User: The target is the putative cell wall binding repeat 2 from Asaccharospora irregularis, and the binder is a nanobody, numbered sequentially along its chain.

Target sequence: MTNAYFIGGQNAISDKVISDIDKITTEDVTKNRVAGKDRADTNAKVIARFYPDANLNSVLVAKSDVLVDALTAGPLASKLQSPVVLMGSNGLSQEQSASLSGKKSPKVYQIGGGINFKSVDKLVDTLK

Starting nanobody: EVQLVESGGGLVQAGGSLRLSCVASGITLSTDYTAWYRQPPGNERDWVATIARSVTYYADSVKGRFTVSRDNAKNTLYLQMNSLEPEDTATYYCWDNKARIWGQGTLVTVSS

Here is the predicted structure of the unmutated complex.
Amino acid sequence: MTNAYFIGGQNAISDKVISDIDKITTEDVTKNRVAGKDRADTNAKVIARFYPDANLNSVLVAKSDVLVDALTAGPLASKLQSPVVLMGSNGLSQEQSASLSGKKSPKVYQIGGGINFKSVDKLVDTLK
Amino acid sequence: EVQLVESGGGLVQAGGSLRLSCVASGITLSTDYTAWYRQPPGNERDWVATIARSVTYYADSVKGRFTVSRDNAKNTLYLQMNSLEPEDTATYYCWDNKARIWGQGTLVTVSS
Repeated sequence: MTNAYFIGGQNAISDKVISDIDKITTEDVTKNRVAGKDRADTNAKVIARFYPDANLNSVLVAKSDVLVDALTAGPLASKLQSPVVLMGSNGLSQEQSASLSGKKSPKVYQIGGGINFKSVDKLVDTLK
Repeated sequence: EVQLVESGGGLVQAGGSLRLSCVASGITLSTDYTAWYRQPPGNERDWVATIARSVTYYADSVKGRFTVSRDNAKNTLYLQMNSLEPEDTATYYCWDNKARIWGQGTLVTVSS
């Protein structure tokens, strides 16, 4: 195992887990946590860190507060090499919107139901 | 011709500070996404910090020590690096998502 990244704060992934994985990696992974103050902020930071290119293959949208939909989006996002955007009930946070600024995507996939359609339409318009 | 030119690197003792600059020519720096990356010797290029519109994002390893900023009048991206540690030793690169190119980089060496 060469390297690893850890998405989430201390309560989700403890420093002990990170240090244990560091023992079996060739890279120093103790610095590879990505976490924000909340779920939306963590999502924004993941997008900012891992998707610097303005041209995206696709974007997957899942409802932020539906765990099953977010978990289901992960494997598809990996296959499509595309970010997951966690849509809150009131749309995207300022940090999420900034992380997607200037990006274009030909495809947007909705994962699960109950996502605010006006917020999705706004996101689709910014990605054109 | 579009270019990004990084400067401001050098040798500094641990605990010291440096300010890196990235000047764009042939294009106006993006207000949507510009970023600093670094490549430590013998390692992969790592993300350091991003500024997108008015929002900044930092790698956890540099949060609180580094500050990214942009001066639009000078078409320049900055990275203020304080409390430097030997593990900050790397070649630092800027990235602009509008230009979609890398500069040549500027070497920062932090001695203990």

Expert: All structures and effects on binding described here are computed by a model rather than measured.

User: What does Y33Q do in CDR1?

Expert: It is predicted to be helpful. The binder's Tyr33 rests against target Ala48 and Pro52 and hydrogen bonds to the backbone of Ala48. Gln33 instead bonds to the backbone of target Ala98, Ser99 and Ser101, where a helix gives way to a loop. A flexible amide that can both donate and accept hydrogen bonds probably suits this exposed backbone. The mutant becomes the parent sequence.

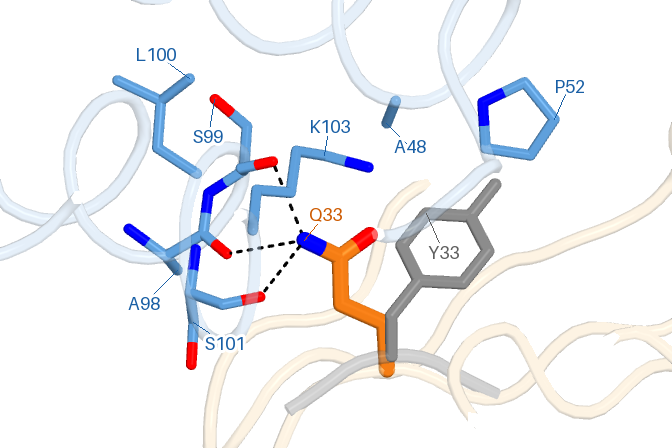
Y33Q with target Ala48, Pro52, Ala98, Ser99 and Ser101, showing the old side chain in gray, the new one in orange and target residues in blue. Here and below, any dashes link polar atoms that lie close in one sampled model; only those that persist from model to model count as bonds in the text.

User: What about T50S/R53D/V55I in CDR2?

Expert: This combination is predicted to be harmful. In the parent sequence, Thr50 grazes target Ala48, Arg53 lies against Ser101, and Val55 sits on Gln94, Glu95 and Ala98. The mutant docks differently, with Ile55 on target Leu76 and Lys79, Asp53 only brushing that area, and Ser50 making no lasting contact. No single replacement can be blamed, and none is kept.

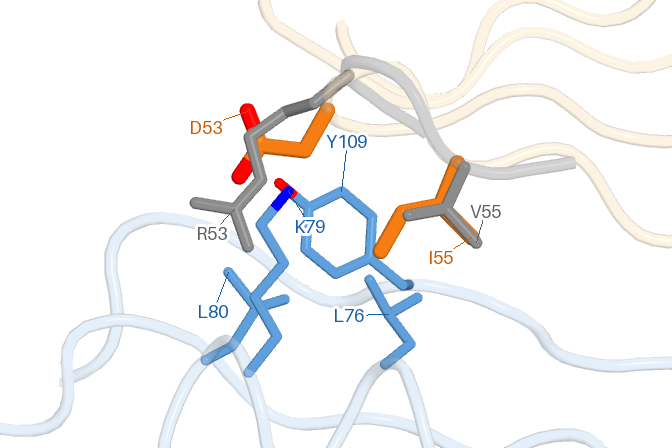
V55I and R53D in superposed binders, with target Leu76, Lys79, Leu80 and Tyr109.

User: How does N97P fare in CDR3?

Expert: The replacement is predicted to be helpful. The binder's Asn97 only skims target Pro52, Ala54, Ser101 and Lys103, whereas Pro97 settles against Ala54. Its ring offers a small nonpolar surface and may also steady the loop. Elsewhere, binder Glu44 is no longer close to the like charge of target Glu27. Pro97 joins the parent sequence.

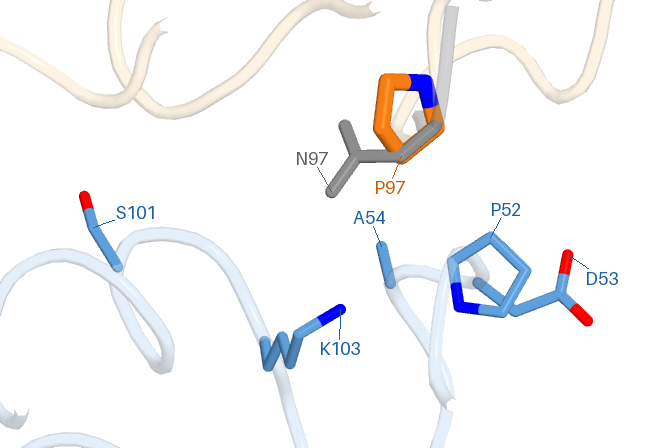
N97P with target Pro52, Asp53, Ala54, Ser101 and Lys103.

User: And Q33V/A52L/R100Q?

Expert: Together they are predicted to be very harmful, and the model finds no reliable way to dock the mutant. Valine cannot make the side-chain hydrogen bonds of binder Gln33, leucine adds bulk where Ala52 meets target Ala98, and glutamine lacks the charge that pairs Arg100 with target Asp53. Any of these could contribute, and the parent sequence stands.

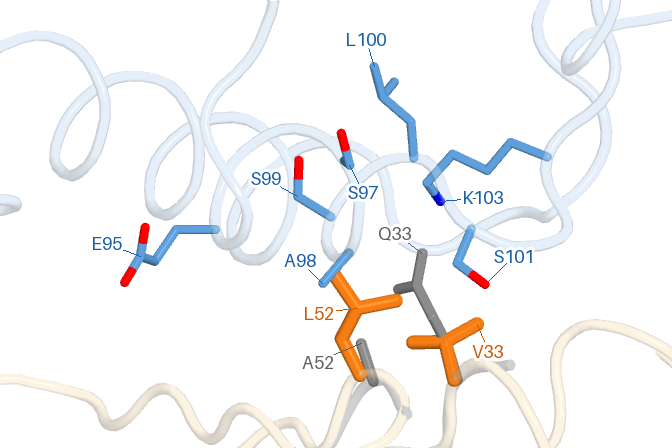
Q33V and A52L overlaid on the parent's pose, with target Ala98, Ser99 and Ser101.

User: What happens with A52W alone?

Expert: It is predicted to be severely harmful, leaving no credible binding pose. The binder's Ala52 sits directly against target Ala98, a close fit between two small side chains. There is probably no room for an indole ring, so alanine stays.

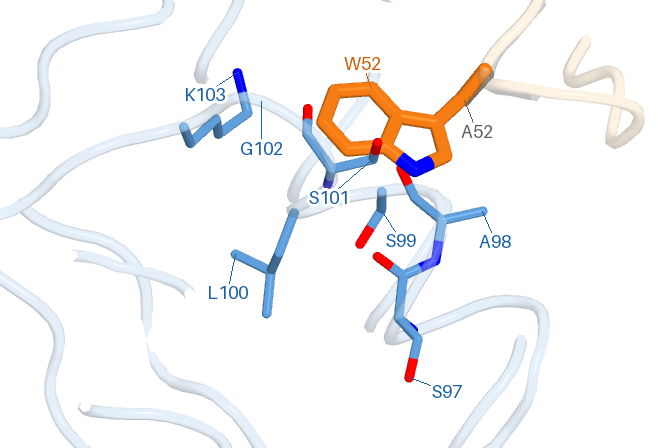
A52W overlaid on the parent's pose, with the target stretch from Ser97 to Lys103.

User: What is the effect of T50N/S54V/P97I?

Expert: The set is predicted to be very harmful and is dropped, as the mutant has no dependable placement. The parent's Thr50 and Ser54 make only glancing contact with target Ala48 and Gln94, while Pro97 rests on target Ala54. Losing the proline's rigidity or crowding those close approaches might be responsible, but the effects cannot be separated.

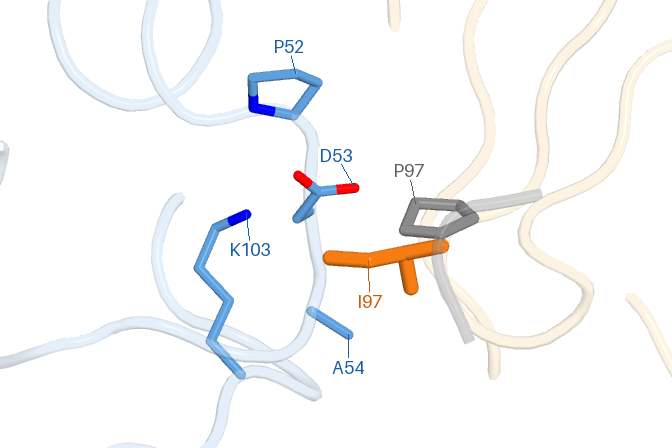
P97I overlaid on the parent's pose, with target Pro52, Asp53, Ala54 and Lys103.

User: How about A52I/P97E/R100D?

Expert: These are predicted to be strongly harmful, and the nanobody shifts to another pose. Its Ile52 lies on target Leu76 and Tyr109, Glu97 forms a salt bridge with target Lys107, and Asp100 finds no steady partner. These contacts evidently do not make up for the old ones with target Ala98, Ala54 and Asp53. The parent sequence is retained.

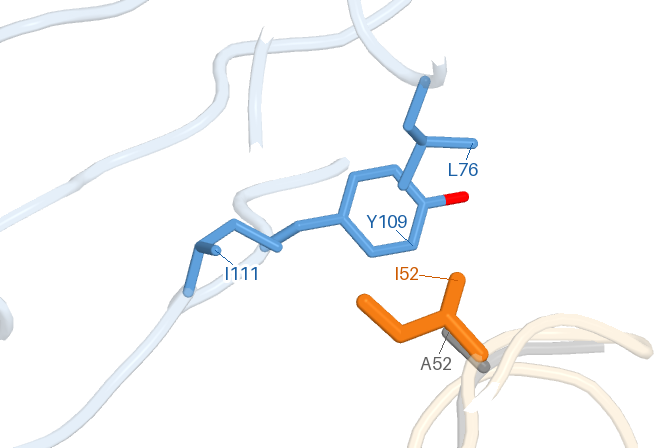
A52I in superposed binders, with target Leu76, Tyr109 and Ile111.

User: What does Y58N do in CDR2?

Expert: It is predicted to be harmless, with no real gain. Binder residue 58 hydrogen bonds to target Lys45 through its backbone, which asparagine does just as tyrosine does. The ring appears dispensable, but the parent sequence keeps Tyr58.

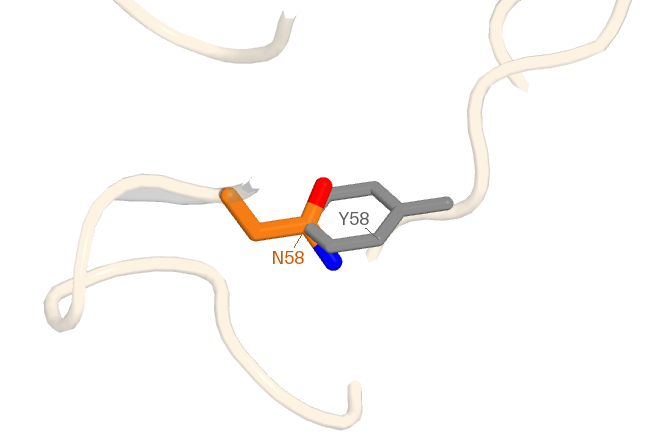
Y58N, with no target residue near enough to be drawn.

User: And its neighbor, Y57S?

Expert: That one is predicted to be very harmful. The binder's Tyr57 spans two target helices, touching Ala44, Lys45, Ala48 and Ser99 and hydrogen bonding to the backbone of Glu95 and Ser99. With serine, no convincing pose remains. It keeps a hydroxyl but has neither the reach nor the broad surface, which suggests that the ring is an anchor. Tyr57 stays.

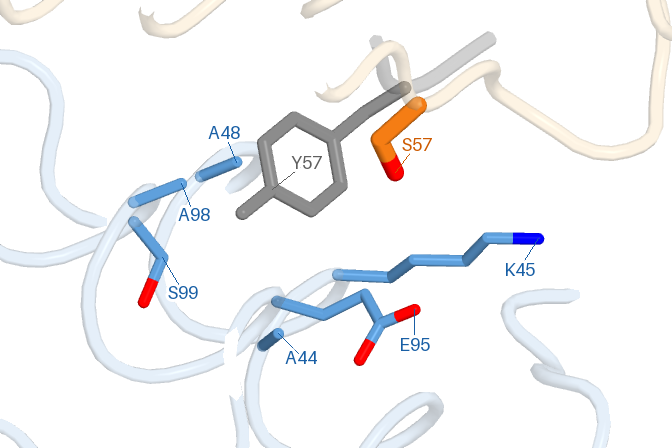
Y57S with target Ala44, Lys45, Ala48, Glu95, Ala98 and Ser99.

User: What about D32S in CDR1?

Expert: The change is predicted to be harmful and is not kept. The binder's Asp32 hydrogen bonds to target Ser101 and lies against Ser101 and Gly102, while the shorter Ser32 holds no stable contact. Hydrogen bonds from binder Arg53 to target Ser101 and from binder Trp95 to the backbone of target Pro52 also vanish, so the aspartate may help position other parts of the interface.

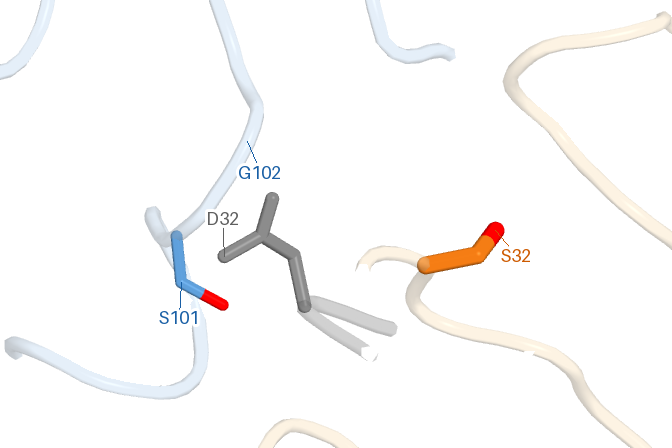
D32S with target Ser101 and Gly102.

User: How does R100S fare in CDR3?

Expert: It is predicted to be harmless, although the salt bridge from binder Arg100 to target Asp53 disappears and serine puts nothing in its place. Exposed ion pairs often contribute little because water competes for both charges, which may be the case here. With nothing gained, Arg100 remains.

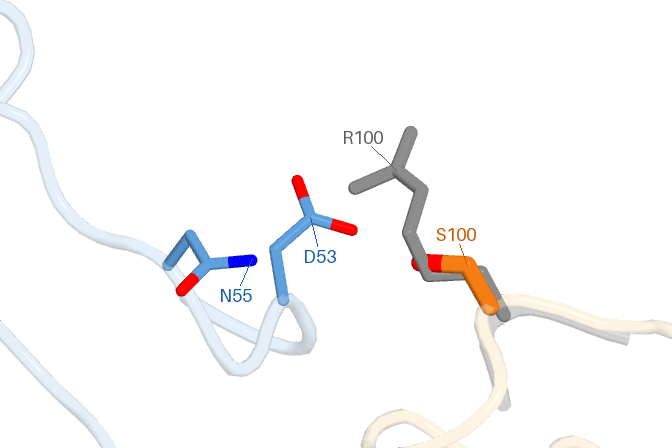
R100S with target Asp53 and Asn55.

User: And K98I in the same loop?

Expert: This replacement is predicted to be neutral. The binder's Lys98 just brushes target Ala54, and Ile98 leans on target Gly102 instead. A glycine offers little surface to bury, which may be why the new contact earns nothing. The parent sequence is unchanged.

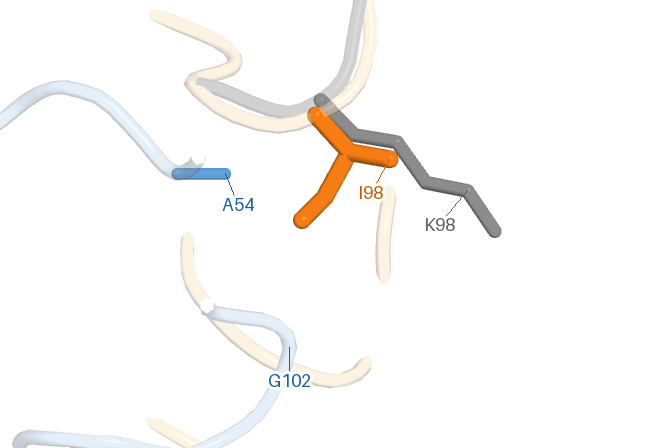
K98I with target Ala54 and Gly102.

User: What does S54A do?

Expert: It is predicted to be harmless and is not carried forward. The binder's Ser54 in CDR2 scarcely reaches target Gln94, and alanine makes no persistent contact, so the hydroxyl seems to add little in this parent sequence.

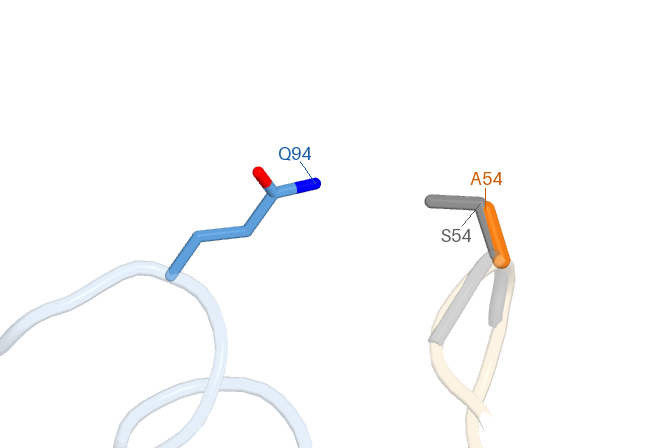
S54A with target Gln94.

User: What about Y58Q?

Expert: Glutamine is predicted to be harmless, with no advantage over the parent's Tyr58, which stays. The binder's backbone bond to target Lys45 persists, as it does with asparagine.

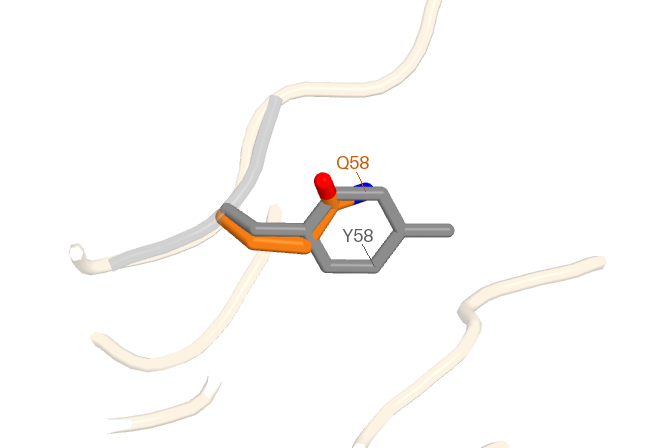
Y58Q, with no target residue within drawing distance.

User: How does T31A/Y57W/Y58N turn out?

Expert: The combination is predicted to be helpful. The binder's Trp57 gives up the tyrosine's bonds to the target backbone but hydrogen bonds to target Asp41 and covers Ala44, Lys45, Ala48, Glu95, Ala98 and Ser99. Nearby, binder Thr50 now rests on target Ala48, and binder Ser54 bonds to target Gln94.

The larger ring is the likeliest source of the gain, since binder residue 31 has no steady contact before or after and Y58N alone is neutral. Still, no mutant isolates Y57W. All three replacements enter the parent sequence.

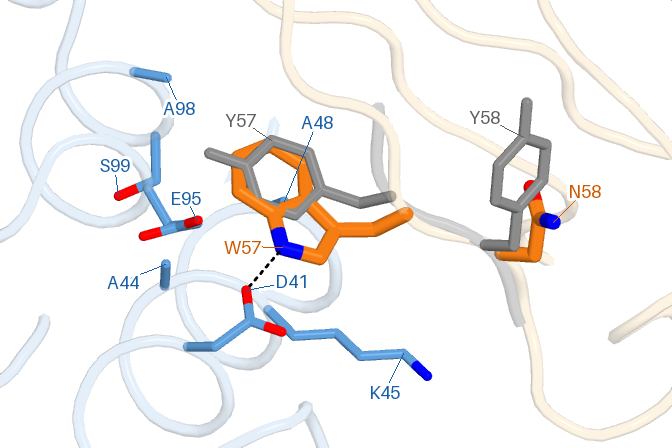
Y57W and Y58N with target Asp41, Ala44, Lys45, Ala48, Glu95, Ala98 and Ser99.

User: What is the effect of T34N/W57F/P97G?

Expert: They are predicted to be harmful, so the parent sequence stands. The binder's Phe57 keeps most of the packing but loses target Ala98 and has no donor for Asp41. Gly97 trades the proline's contact with target Asp53 and Ala54 for a backbone hydrogen bond to Ala54, and binder residue 34 has no steady contact either way. A salt bridge from binder Asp46 to target Arg49 also goes. The smaller ring and a looser CDR3 are both plausible causes.

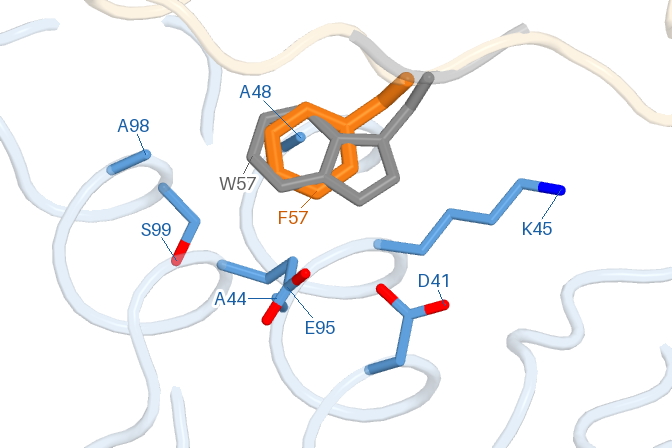
W57F with target Asp41, Ala44, Lys45, Ala48, Glu95, Ala98 and Ser99.

User: And R53G/W57D/P97G?

Expert: This mutant is predicted to be very harmful, yields no trustworthy pose and is discarded. The glycines remove the binder side chains that meet target Ser101, Asp53 and Ala54. Asp57 replaces the broad ring with a short, negative group near target Asp41 and Glu95. That fits the result for Y57S, though all three replacements may share the blame.

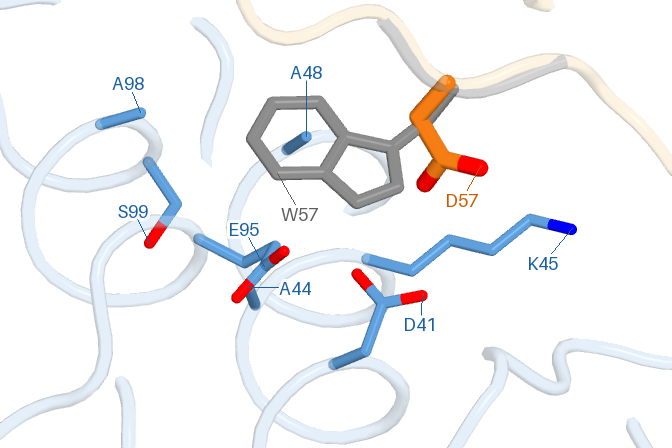
W57D overlaid on the parent's pose, with target Asp41, Ala44, Lys45, Ala48, Glu95, Ala98 and Ser99.

User: Which sequence is best overall, and what does this target want from a binder?

Expert: The best carries T31A/Y33Q/Y57W/Y58N/N97P. It is predicted to bind far better than the starting nanobody, with a confidently modelled interface.

Final nanobody: EVQLVESGGGLVQAGGSLRLSCVASGITLSADQTAWYRQPPGNERDWVATIARSVTWNADSVKGRFTVSRDNAKNTLYLQMNSLEPEDTATYYCWDPKARIWGQGTLVTVSS

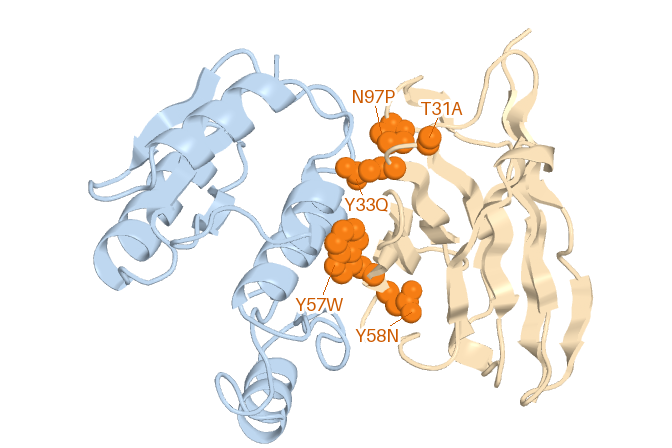
The whole final complex, with the target in pale blue, the binder in pale orange and side chains that differ from the start as orange spheres.

The predictions favor a large aromatic residue at binder position 57, bridging the target helices that carry Ala44 and Ala48 on one side and Glu95 to Ser99 on the other. Tryptophan, which also bonds to target Asp41, is present in the best design. In CDR1 they favor Gln33 for the target backbone around Ala98 to Ser101, and Asp32 beside target Ser101 and Gly102. They also favor a small Ala52 in the binder against target Ala98, and Pro97 against target Ala54.

Binder positions 54, 58, 98 and 100 tolerate the single replacements tried, so neither the ring at 58 nor the salt bridge at 100 appears essential. The predictions argue against a short side chain at binder position 57, bulk at 52 and serine at 32. Every mutant that gives up Pro97 also fares worse, though always with other replacements alongside.